Scientist: The target is an XRE family transcriptional regulator from Paracoccaceae, or possibly one domain of it: MERTNAKLIKAFAKVLKRRRRAAGLSQEELAFRTDLSPSYISLLETANRQPTLTVLAELSDRLGVDLPELIAEITAEQNGQPPRA

The starting binder is a nanobody, numbered sequentially along its chain: QVQLVESGGGLVQPRGSLRLSCAASGFAIDSYYVSWYRQAPGKEREMVSTIKGKDGSTNYSDSVKGRFTISRDNAKNTVYLHMNSLKPEDTAVYYCNAVNGGSNPWGQGTQVTVSS

This is the structural model for those sequences.
Amino acid sequence: MERTNAKLIKAFAKVLKRRRRAAGLSQEELAFRTDLSPSYISLLETANRQPTLTVLAELSDRLGVDLPELIAEITAEQNGQPPRA
Amino acid sequence: QVQLVESGGGLVQPRGSLRLSCAASGFAIDSYYVSWYRQAPGKEREMVSTIKGKDGSTNYSDSVKGRFTISRDNAKNTVYLHMNSLKPEDTAVYYCNAVNGGSNPWGQGTQVTVSS
Repeated sequence: MERTNAKLIKAFAKVLKRRRRAAGLSQEELAFRTDLSPSYISLLETANRQPTLTVLAELSDRLGVDLPELIAEITAEQNGQPPRA
Repeated sequence: QVQLVESGGGLVQPRGSLRLSCAASGFAIDSYYVSWYRQAPGKEREMVSTIKGKDGSTNYSDSVKGRFTISRDNAKNTVYLHMNSLKPEDTAVYYCNAVNGGSNPWGQGTQVTVSS
């Protein structure tokens, strides 16, 4: 059974898109770096897919962001806190 | 200490060619994802090309496909950007970036100016 949390999935999608854009990457380039498809990246960024833990870790690695920091940013976004930069 | 140093920038005529170098120290370049970025005045920094450390596969932005080539020389611990058929819109500061996990070093940048 897939578990869902719409608030968390939306927060993740926003943070992913923000971090990808801050790194200057297209969805195609991020997909290239993570060995995922561009369509899968789009599903993540539109909150239509939740990542596994291993996908989340791969995304943090290819964006050059420590995983704990990425998770903290997602949590802050979920609670309505403004992004740090 | 992890460092990247870009070189090879300069003034070049339209349709000309230039080779940029990104020399790495403090780490093996083939263990990182190495990318060239560029930033023109008043614009956001954009990715130009990436080479994967593990298998050496490459990717390019649409704006440079067919004109630019990224390559790597592991013996010199250096990544290159070979730029051909240069256009005035290629004028920018070019930066080298390497990523491996939380390690994300940047170079200082090298100016490329294509006269219009």

Where does it sit?

Colleague: On a largely helical surface, formed by target residues Ala23 to Leu25, Glu29, Phe32, Arg33, Asp35 and the stretch from Ser60 to Asp66. The nanobody's CDR1 meets the target's Arg33 and Arg62, CDR2 gathers around Phe32, and CDR3 reaches Arg62 and Gly64. Framework residues cover the region around Leu25. All the structures here are models, and every binding outcome is a prediction drawn from them.

Scientist: What does Tyr33Val in CDR1 do?

Colleague: It is predicted to be strongly deleterious. The tyrosine packs against target Arg33 and Arg62, hydrogen bonding to the backbone of the former and to the latter. Valine is shorter and has no hydroxyl, but the variant yields no reliable pose, so what it actually loses is uncertain.

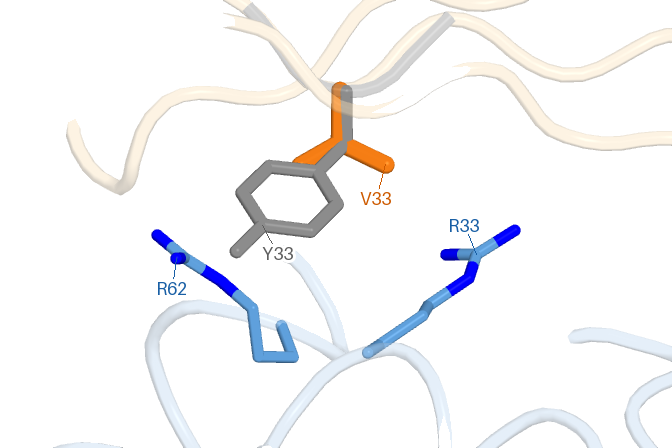
Tyr33Val is overlaid on the earlier pose near target Arg33 and Arg62, with the old side chain gray, the new one orange and target residues blue. Dashes in these pictures mark polar contacts in a single prediction; the description keeps to bonds found in a majority of the models.

Scientist: And Thr58His/Gly102Pro?

Colleague: That pair is also predicted to be highly deleterious. Thr58 in CDR2 only grazes target Phe32, as Gly102 in CDR3 does target Gly64 and Asp66. The variant cannot be placed with confidence. Proline may restrict the loop, though either replacement could be responsible.

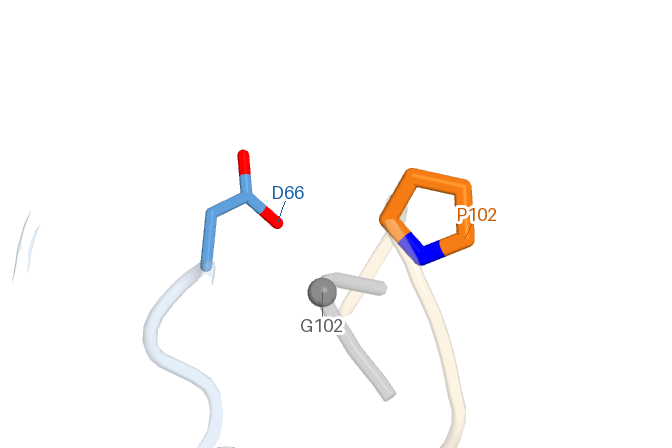
Gly102Pro is overlaid on the earlier pose beside target Asp66.

Scientist: How about Tyr33Phe/Asn100Arg?

Colleague: This round is predicted to be beneficial, and the variant becomes the parent sequence. Phenylalanine keeps the packing on target Arg33 and Arg62 without tyrosine's hydrogen bonds. In CDR3, Asn100 has no lasting contact, while arginine brushes target Asp61. The backbone of binder Gly101 gains a hydrogen bond to Asp61, and binder Asn104 leaves target Gly64. A positive charge may suit that acidic neighborhood, but this round cannot divide the credit.

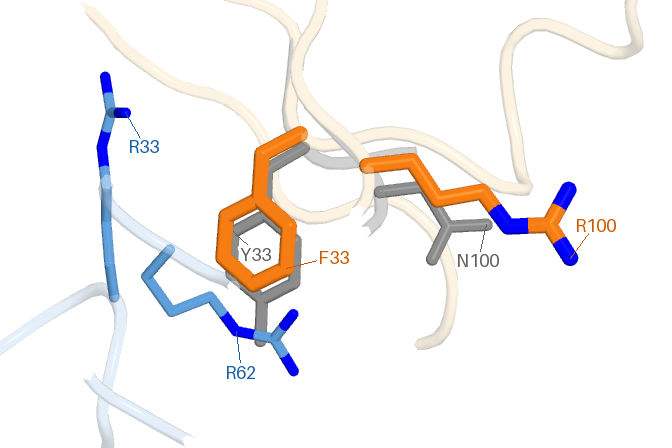
Tyr33Phe/Asn100Arg is shown with target Arg33 and Arg62.

Scientist: What happens with Phe33Val on that parent sequence?

Colleague: Here valine is predicted to be beneficial, and it is carried forward. It still packs on both target arginines. Binder Lys52 now packs on target Arg33, binder Val99 reaches Gly64, and binder Gly101 forms a backbone-to-backbone hydrogen bond with Asp61. Binder Thr50 and Asn59 lose their hydrogen bonds to target Glu29, but binder Asp62 also escapes the like charge of target Glu28. A smaller side chain may let the loops settle closer. This variant differs from the first round's only by Arg100, so valine's success appears to depend on that arginine.

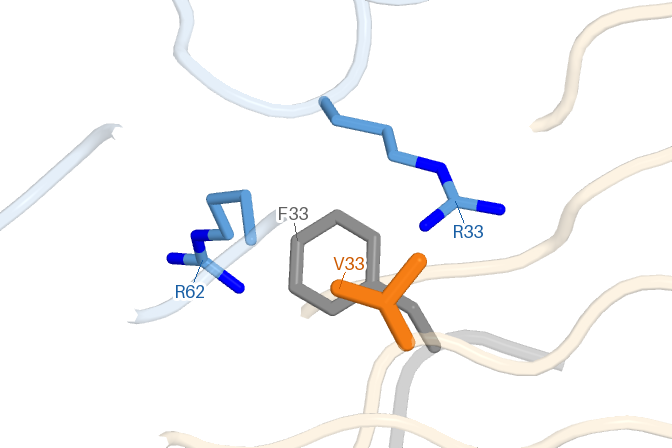
Phe33Val is shown with target Arg33 and Arg62.

Scientist: Does Val33His change things?

Colleague: It is predicted to be sharply deleterious. Histidine keeps the packing and restores the hydrogen bonds tyrosine made to the target's Arg33 backbone and Arg62, yet binder Ser57 loses its packing on target Phe32. I infer that, with Arg100 present, a compact nonpolar group fits better than a polar ring, whatever bonds the ring adds.

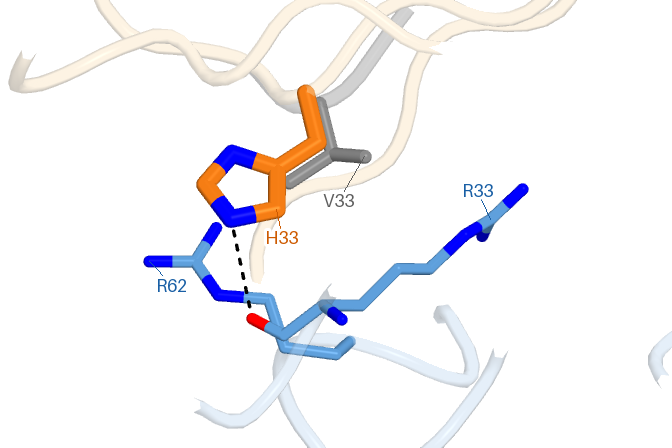
Val33His is shown with target Arg33 and Arg62.

Scientist: What about Lys52Tyr/Gly102Phe?

Colleague: The prediction is strongly deleterious. Lys52 in CDR2 packs on target Phe32 and Arg33, hydrogen bonds to the Phe32 backbone and forms a salt bridge with Asp35. Binder Gly102 bonds through its backbone to target Asp66. Tyrosine removes the charge and phenylalanine adds bulk, but no dependable pose emerges to show which matters.

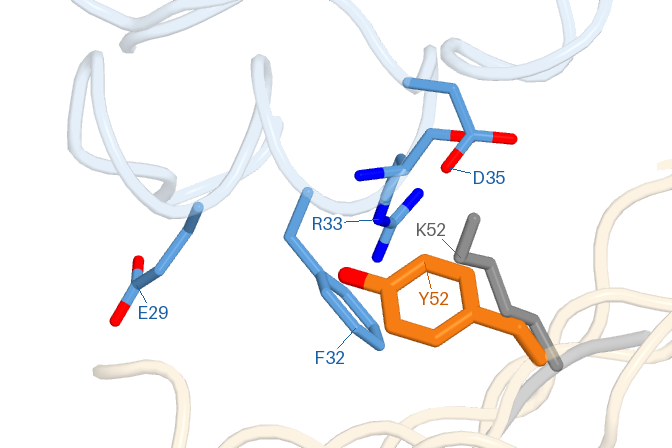
Lys52Tyr is overlaid on the earlier pose among target Glu29, Phe32, Arg33 and Asp35.

Scientist: How does Gly53Val/Gly101Asn fare?

Colleague: It is predicted to be beneficial, so both replacements enter the parent sequence. Position 53 in CDR2 has no persistent target contact before or after. Asn101 retains glycine's backbone hydrogen bonds with target Asp61 and Val65 and adds packing on Asp61. That is the visible gain, although Val53 could help indirectly by shaping its loop.

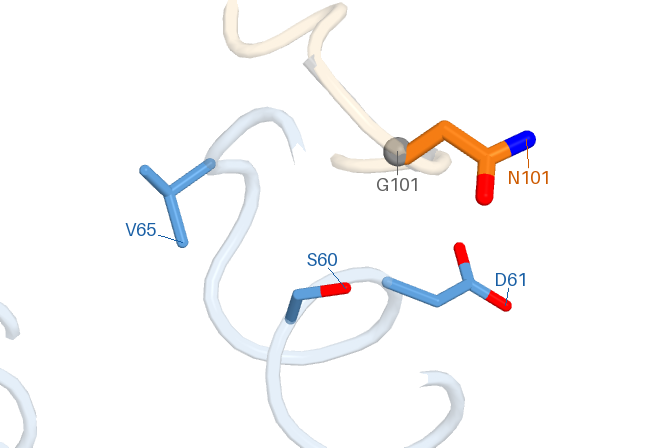
Gly101Asn is shown with target Ser60, Asp61 and Val65.

Scientist: And Gly102Thr?

Colleague: On its own it is predicted to be severely deleterious. Glycine now only skims target Gly64, Val65 and Asp66. Threonine packs on Asp66, but binder Val99 loses Gly64, and binder Asn101 loses its backbone pairing with Asp61 and Val65. Glycine's small size or flexibility probably lets its neighbors lie against the target.

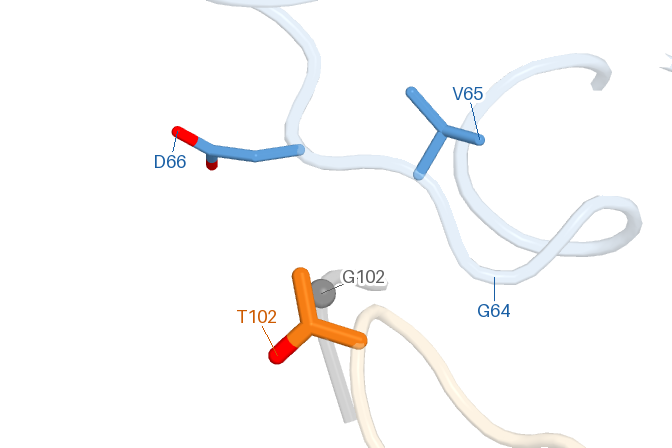
Gly102Thr is shown with target Gly64, Val65 and Asp66.

Scientist: What comes of Ser31Lys/Arg100Gly?

Colleague: Together they are predicted to be strongly deleterious. Ser31 in CDR1 lightly touches target Arg62, and lysine holds no contact. Gly100 grazes target Asp61 much as arginine does, yet binder Asn101 again loses its backbone pairing. Arg100 may support the loop's position, though a lysine near Arg62 could also be unfavorable.

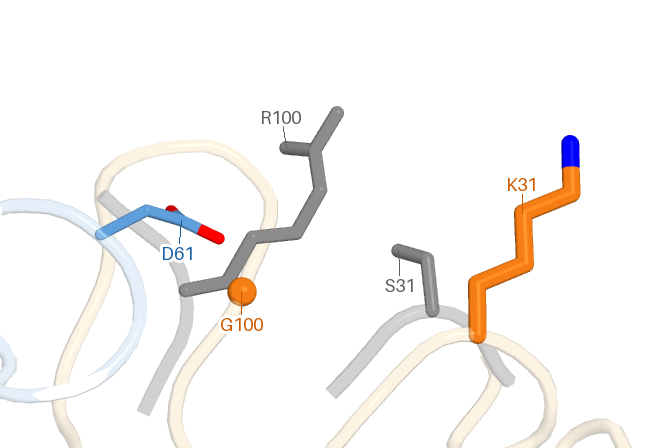
Arg100Gly/Ser31Lys is shown with target Asp61.

Scientist: What about Val99Tyr/Asn101Glu in CDR3?

Colleague: A heavily deleterious effect is predicted. Val99 packs on target Arg62 and Gly64, and Asn101 lies against Asp61. Tyrosine might crowd the first spot, and glutamate would bring a negative charge beside an aspartate. Both ideas remain conjecture, since the variant has no trustworthy pose.

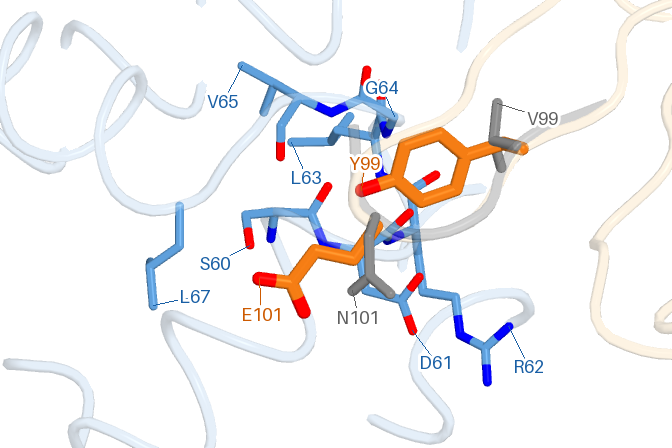
Val99Tyr/Asn101Glu is overlaid on the earlier pose along target Ser60 to Val65 and Leu67.

Scientist: And Val33Leu/Asn at 100, that is, Val33Leu/Arg100Asn?

Colleague: That is predicted to be highly deleterious too. Leucine packs on the same target arginines as valine, and Asn100 still brushes target Asp61. The losses lie elsewhere in CDR3, where Val99 leaves target Gly64 and Asn101 gives up its backbone pairing. That pairing also disappears with Gly100, which suggests a role for arginine, but leucine's extra bulk may contribute.

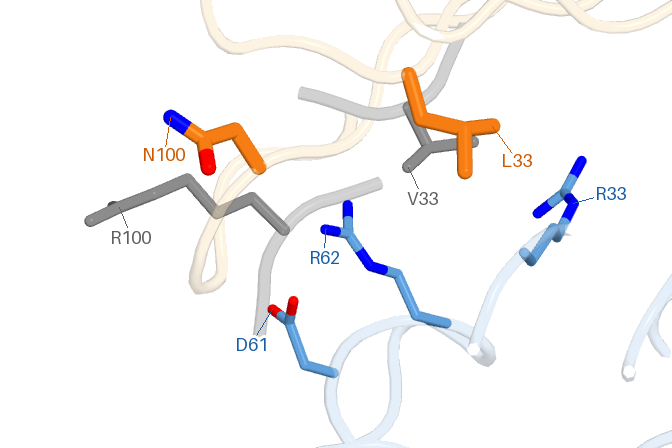
Val33Leu/Arg100Asn is shown with target Arg33, Asp61 and Arg62.

Scientist: How does Ser31Asn/Lys52Arg do?

Colleague: It is predicted to be strongly deleterious, and the complex cannot be modeled with confidence. Binder Ser31 has only a marginal contact with target Arg62, and arginine preserves the charge that Lys52 offers target Asp35. The contacts leave this result unexplained.

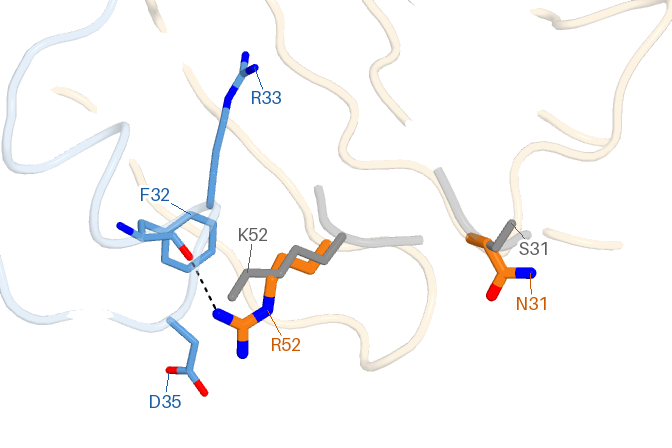
Lys52Arg/Ser31Asn is shown with target Phe32, Arg33 and Asp35.

Scientist: What does Asn101Ser do?

Colleague: It is predicted to be deleterious, though less drastically. Serine still packs on target Asp61, keeps a backbone hydrogen bond to it and adds a bond to Asp66. However, the backbone-to-backbone pairing with Asp61 and Val65 goes. So does binder Asn104's packing on target Gly64, which the parent sequence has regained. The new bond seems a poor trade for a well-seated loop.

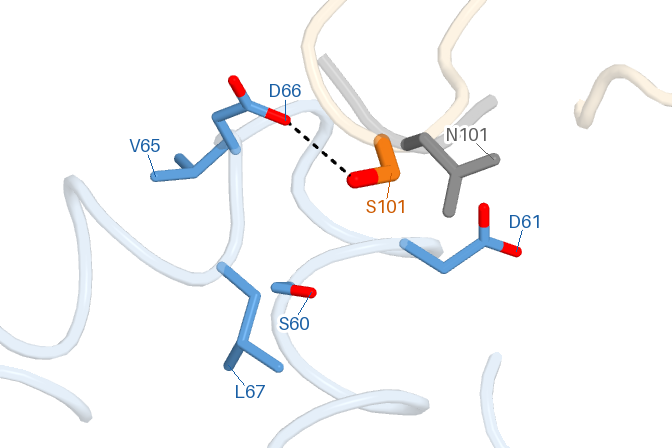
Asn101Ser is shown with target Ser60, Asp61, Val65, Asp66 and Leu67.

Scientist: And Lys52Arg/Gly102Ser?

Colleague: The combination is predicted to be very deleterious. Arg52 keeps the salt bridge to target Asp35 and the contacts with Phe32, but packs on Asp35 in place of Arg33. Ser102 hydrogen bonds to target Asp66, while binder Val99 loses Gly64. That loss echoes Thr102, although arginine may share the blame.

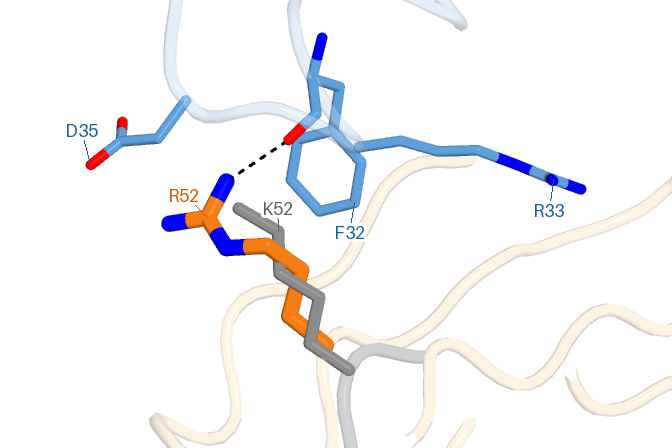
Lys52Arg is shown with target Phe32, Arg33 and Asp35.

Scientist: What about Ser31Leu/Gly102Gln?

Colleague: Again the predicted effect is strongly deleterious. Leu31 scarcely touches target Arg62, just like serine. Gln102 packs on and hydrogen bonds to target Asp66, but binder Val99 loses Gly64 and binder Asn101 loses its backbone pairing. The resemblance to Thr102 points toward position 102 without clearing leucine.

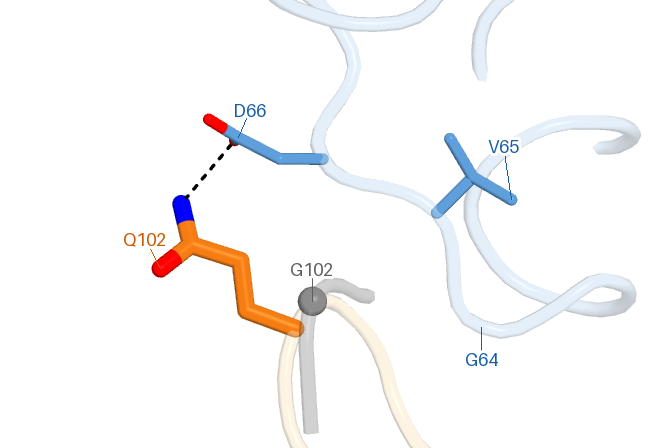
Gly102Gln is shown with target Gly64, Val65 and Asp66.

Scientist: How does Asn101Gly/Ser103Asp turn out?

Colleague: This round is predicted to be deleterious. Gly101 keeps the backbone bonds with target Asp61 and Val65 but lacks the packing on Asp61. Ser103, also in CDR3, grazes target Gly64, whereas aspartate makes no stable contact. The lost packing, or an added negative charge near an acidic patch, could account for it.

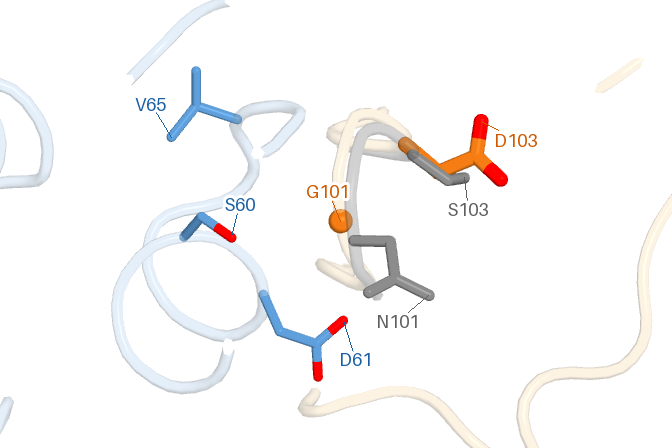
Asn101Gly/Ser103Asp is shown with target Ser60, Asp61 and Val65.

Scientist: And Asn101Gly/Gly102Ser?

Colleague: That is predicted to be severely deleterious. Ser102 packs on and bonds to target Asp66, while Gly101 loses both the packing on Asp61 and the backbone bond with Val65. Binder Val99 leaves Gly64 once more. Since Gly101 keeps its Val65 bond in the previous round, Ser102 is the likelier source of the disruption.

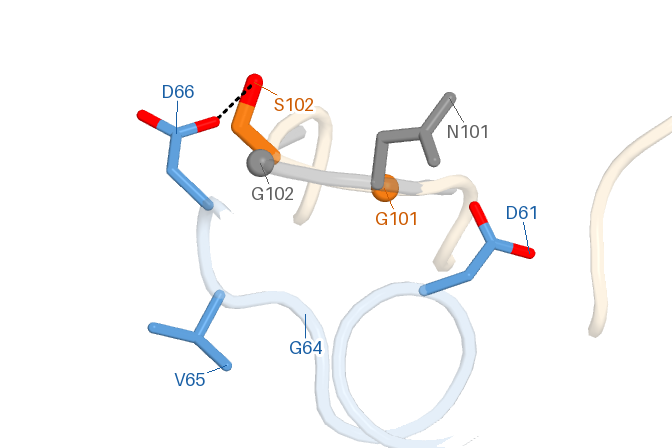
Asn101Gly/Gly102Ser is shown with target Asp61, Gly64, Val65 and Asp66.

Scientist: What does Asn97Phe do?

Colleague: It is predicted to be strongly deleterious. Asn97, at the base of CDR3, only just reaches target Arg33. A large ring might crowd that arginine, which binder Ser35 and Tyr37 hold with hydrogen bonds, but there is no credible pose to confirm it.

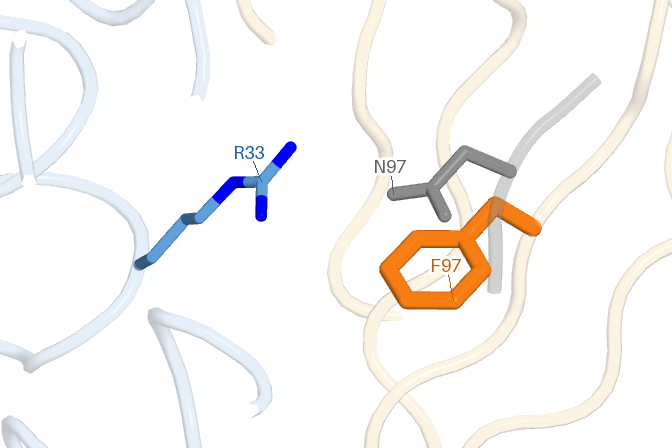
Asn97Phe is shown with target Arg33.

Scientist: Which design comes out best overall?

Colleague: The one carrying Tyr33Val/Gly53Val/Asn100Arg/Gly101Asn. It is predicted to bind far better than the start, with moderate confidence in the modeled interface. Its sequence is: QVQLVESGGGLVQPRGSLRLSCAASGFAIDSYVVSWYRQAPGKEREMVSTIKVKDGSTNYSDSVKGRFTISRDNAKNTVYLHMNSLKPEDTAVYYCNAVRNGSNPWGQGTQVTVSS

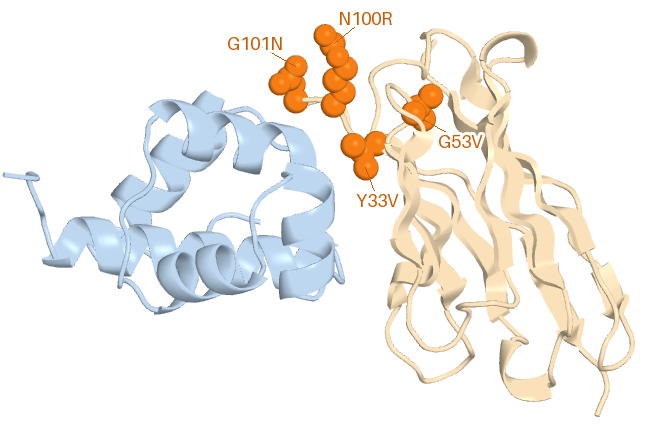
The whole final complex has the target in pale blue, the binder in pale orange and the side chains that differ from the start as orange spheres.

Scientist: So what does this target want from a binder?

Colleague: The predictions favor a compact nonpolar valine at binder position 33, against target Arg33 and Arg62, provided Arg100 accompanies it. In CDR3 they favor Val99 on target Arg62 and Gly64, Asn101 pairing its backbone with Asp61 and Val65, and glycine at 102.

In CDR2, Lys52 supplies a positive charge for target Asp35, while Thr50, Ser57 and Asn59 surround Phe32. Binder Ser35 and Tyr37 offer hydroxyls to target Arg33, Tyr37 also bonds to the Ala23 backbone, and Met47 packs on Leu25 and Glu29. Of these binder residues only Lys52 is varied, and never alone, so their importance is inferred.

The predictions argue against histidine at 33, phenylalanine at 97, serine at 101 and side chains at 102, and more tentatively against replacing Lys52 or adding acidic residues to CDR3. Above all, they disfavor gaining a contact with target Asp66 at the cost of CDR3's fit along Asp61 to Val65.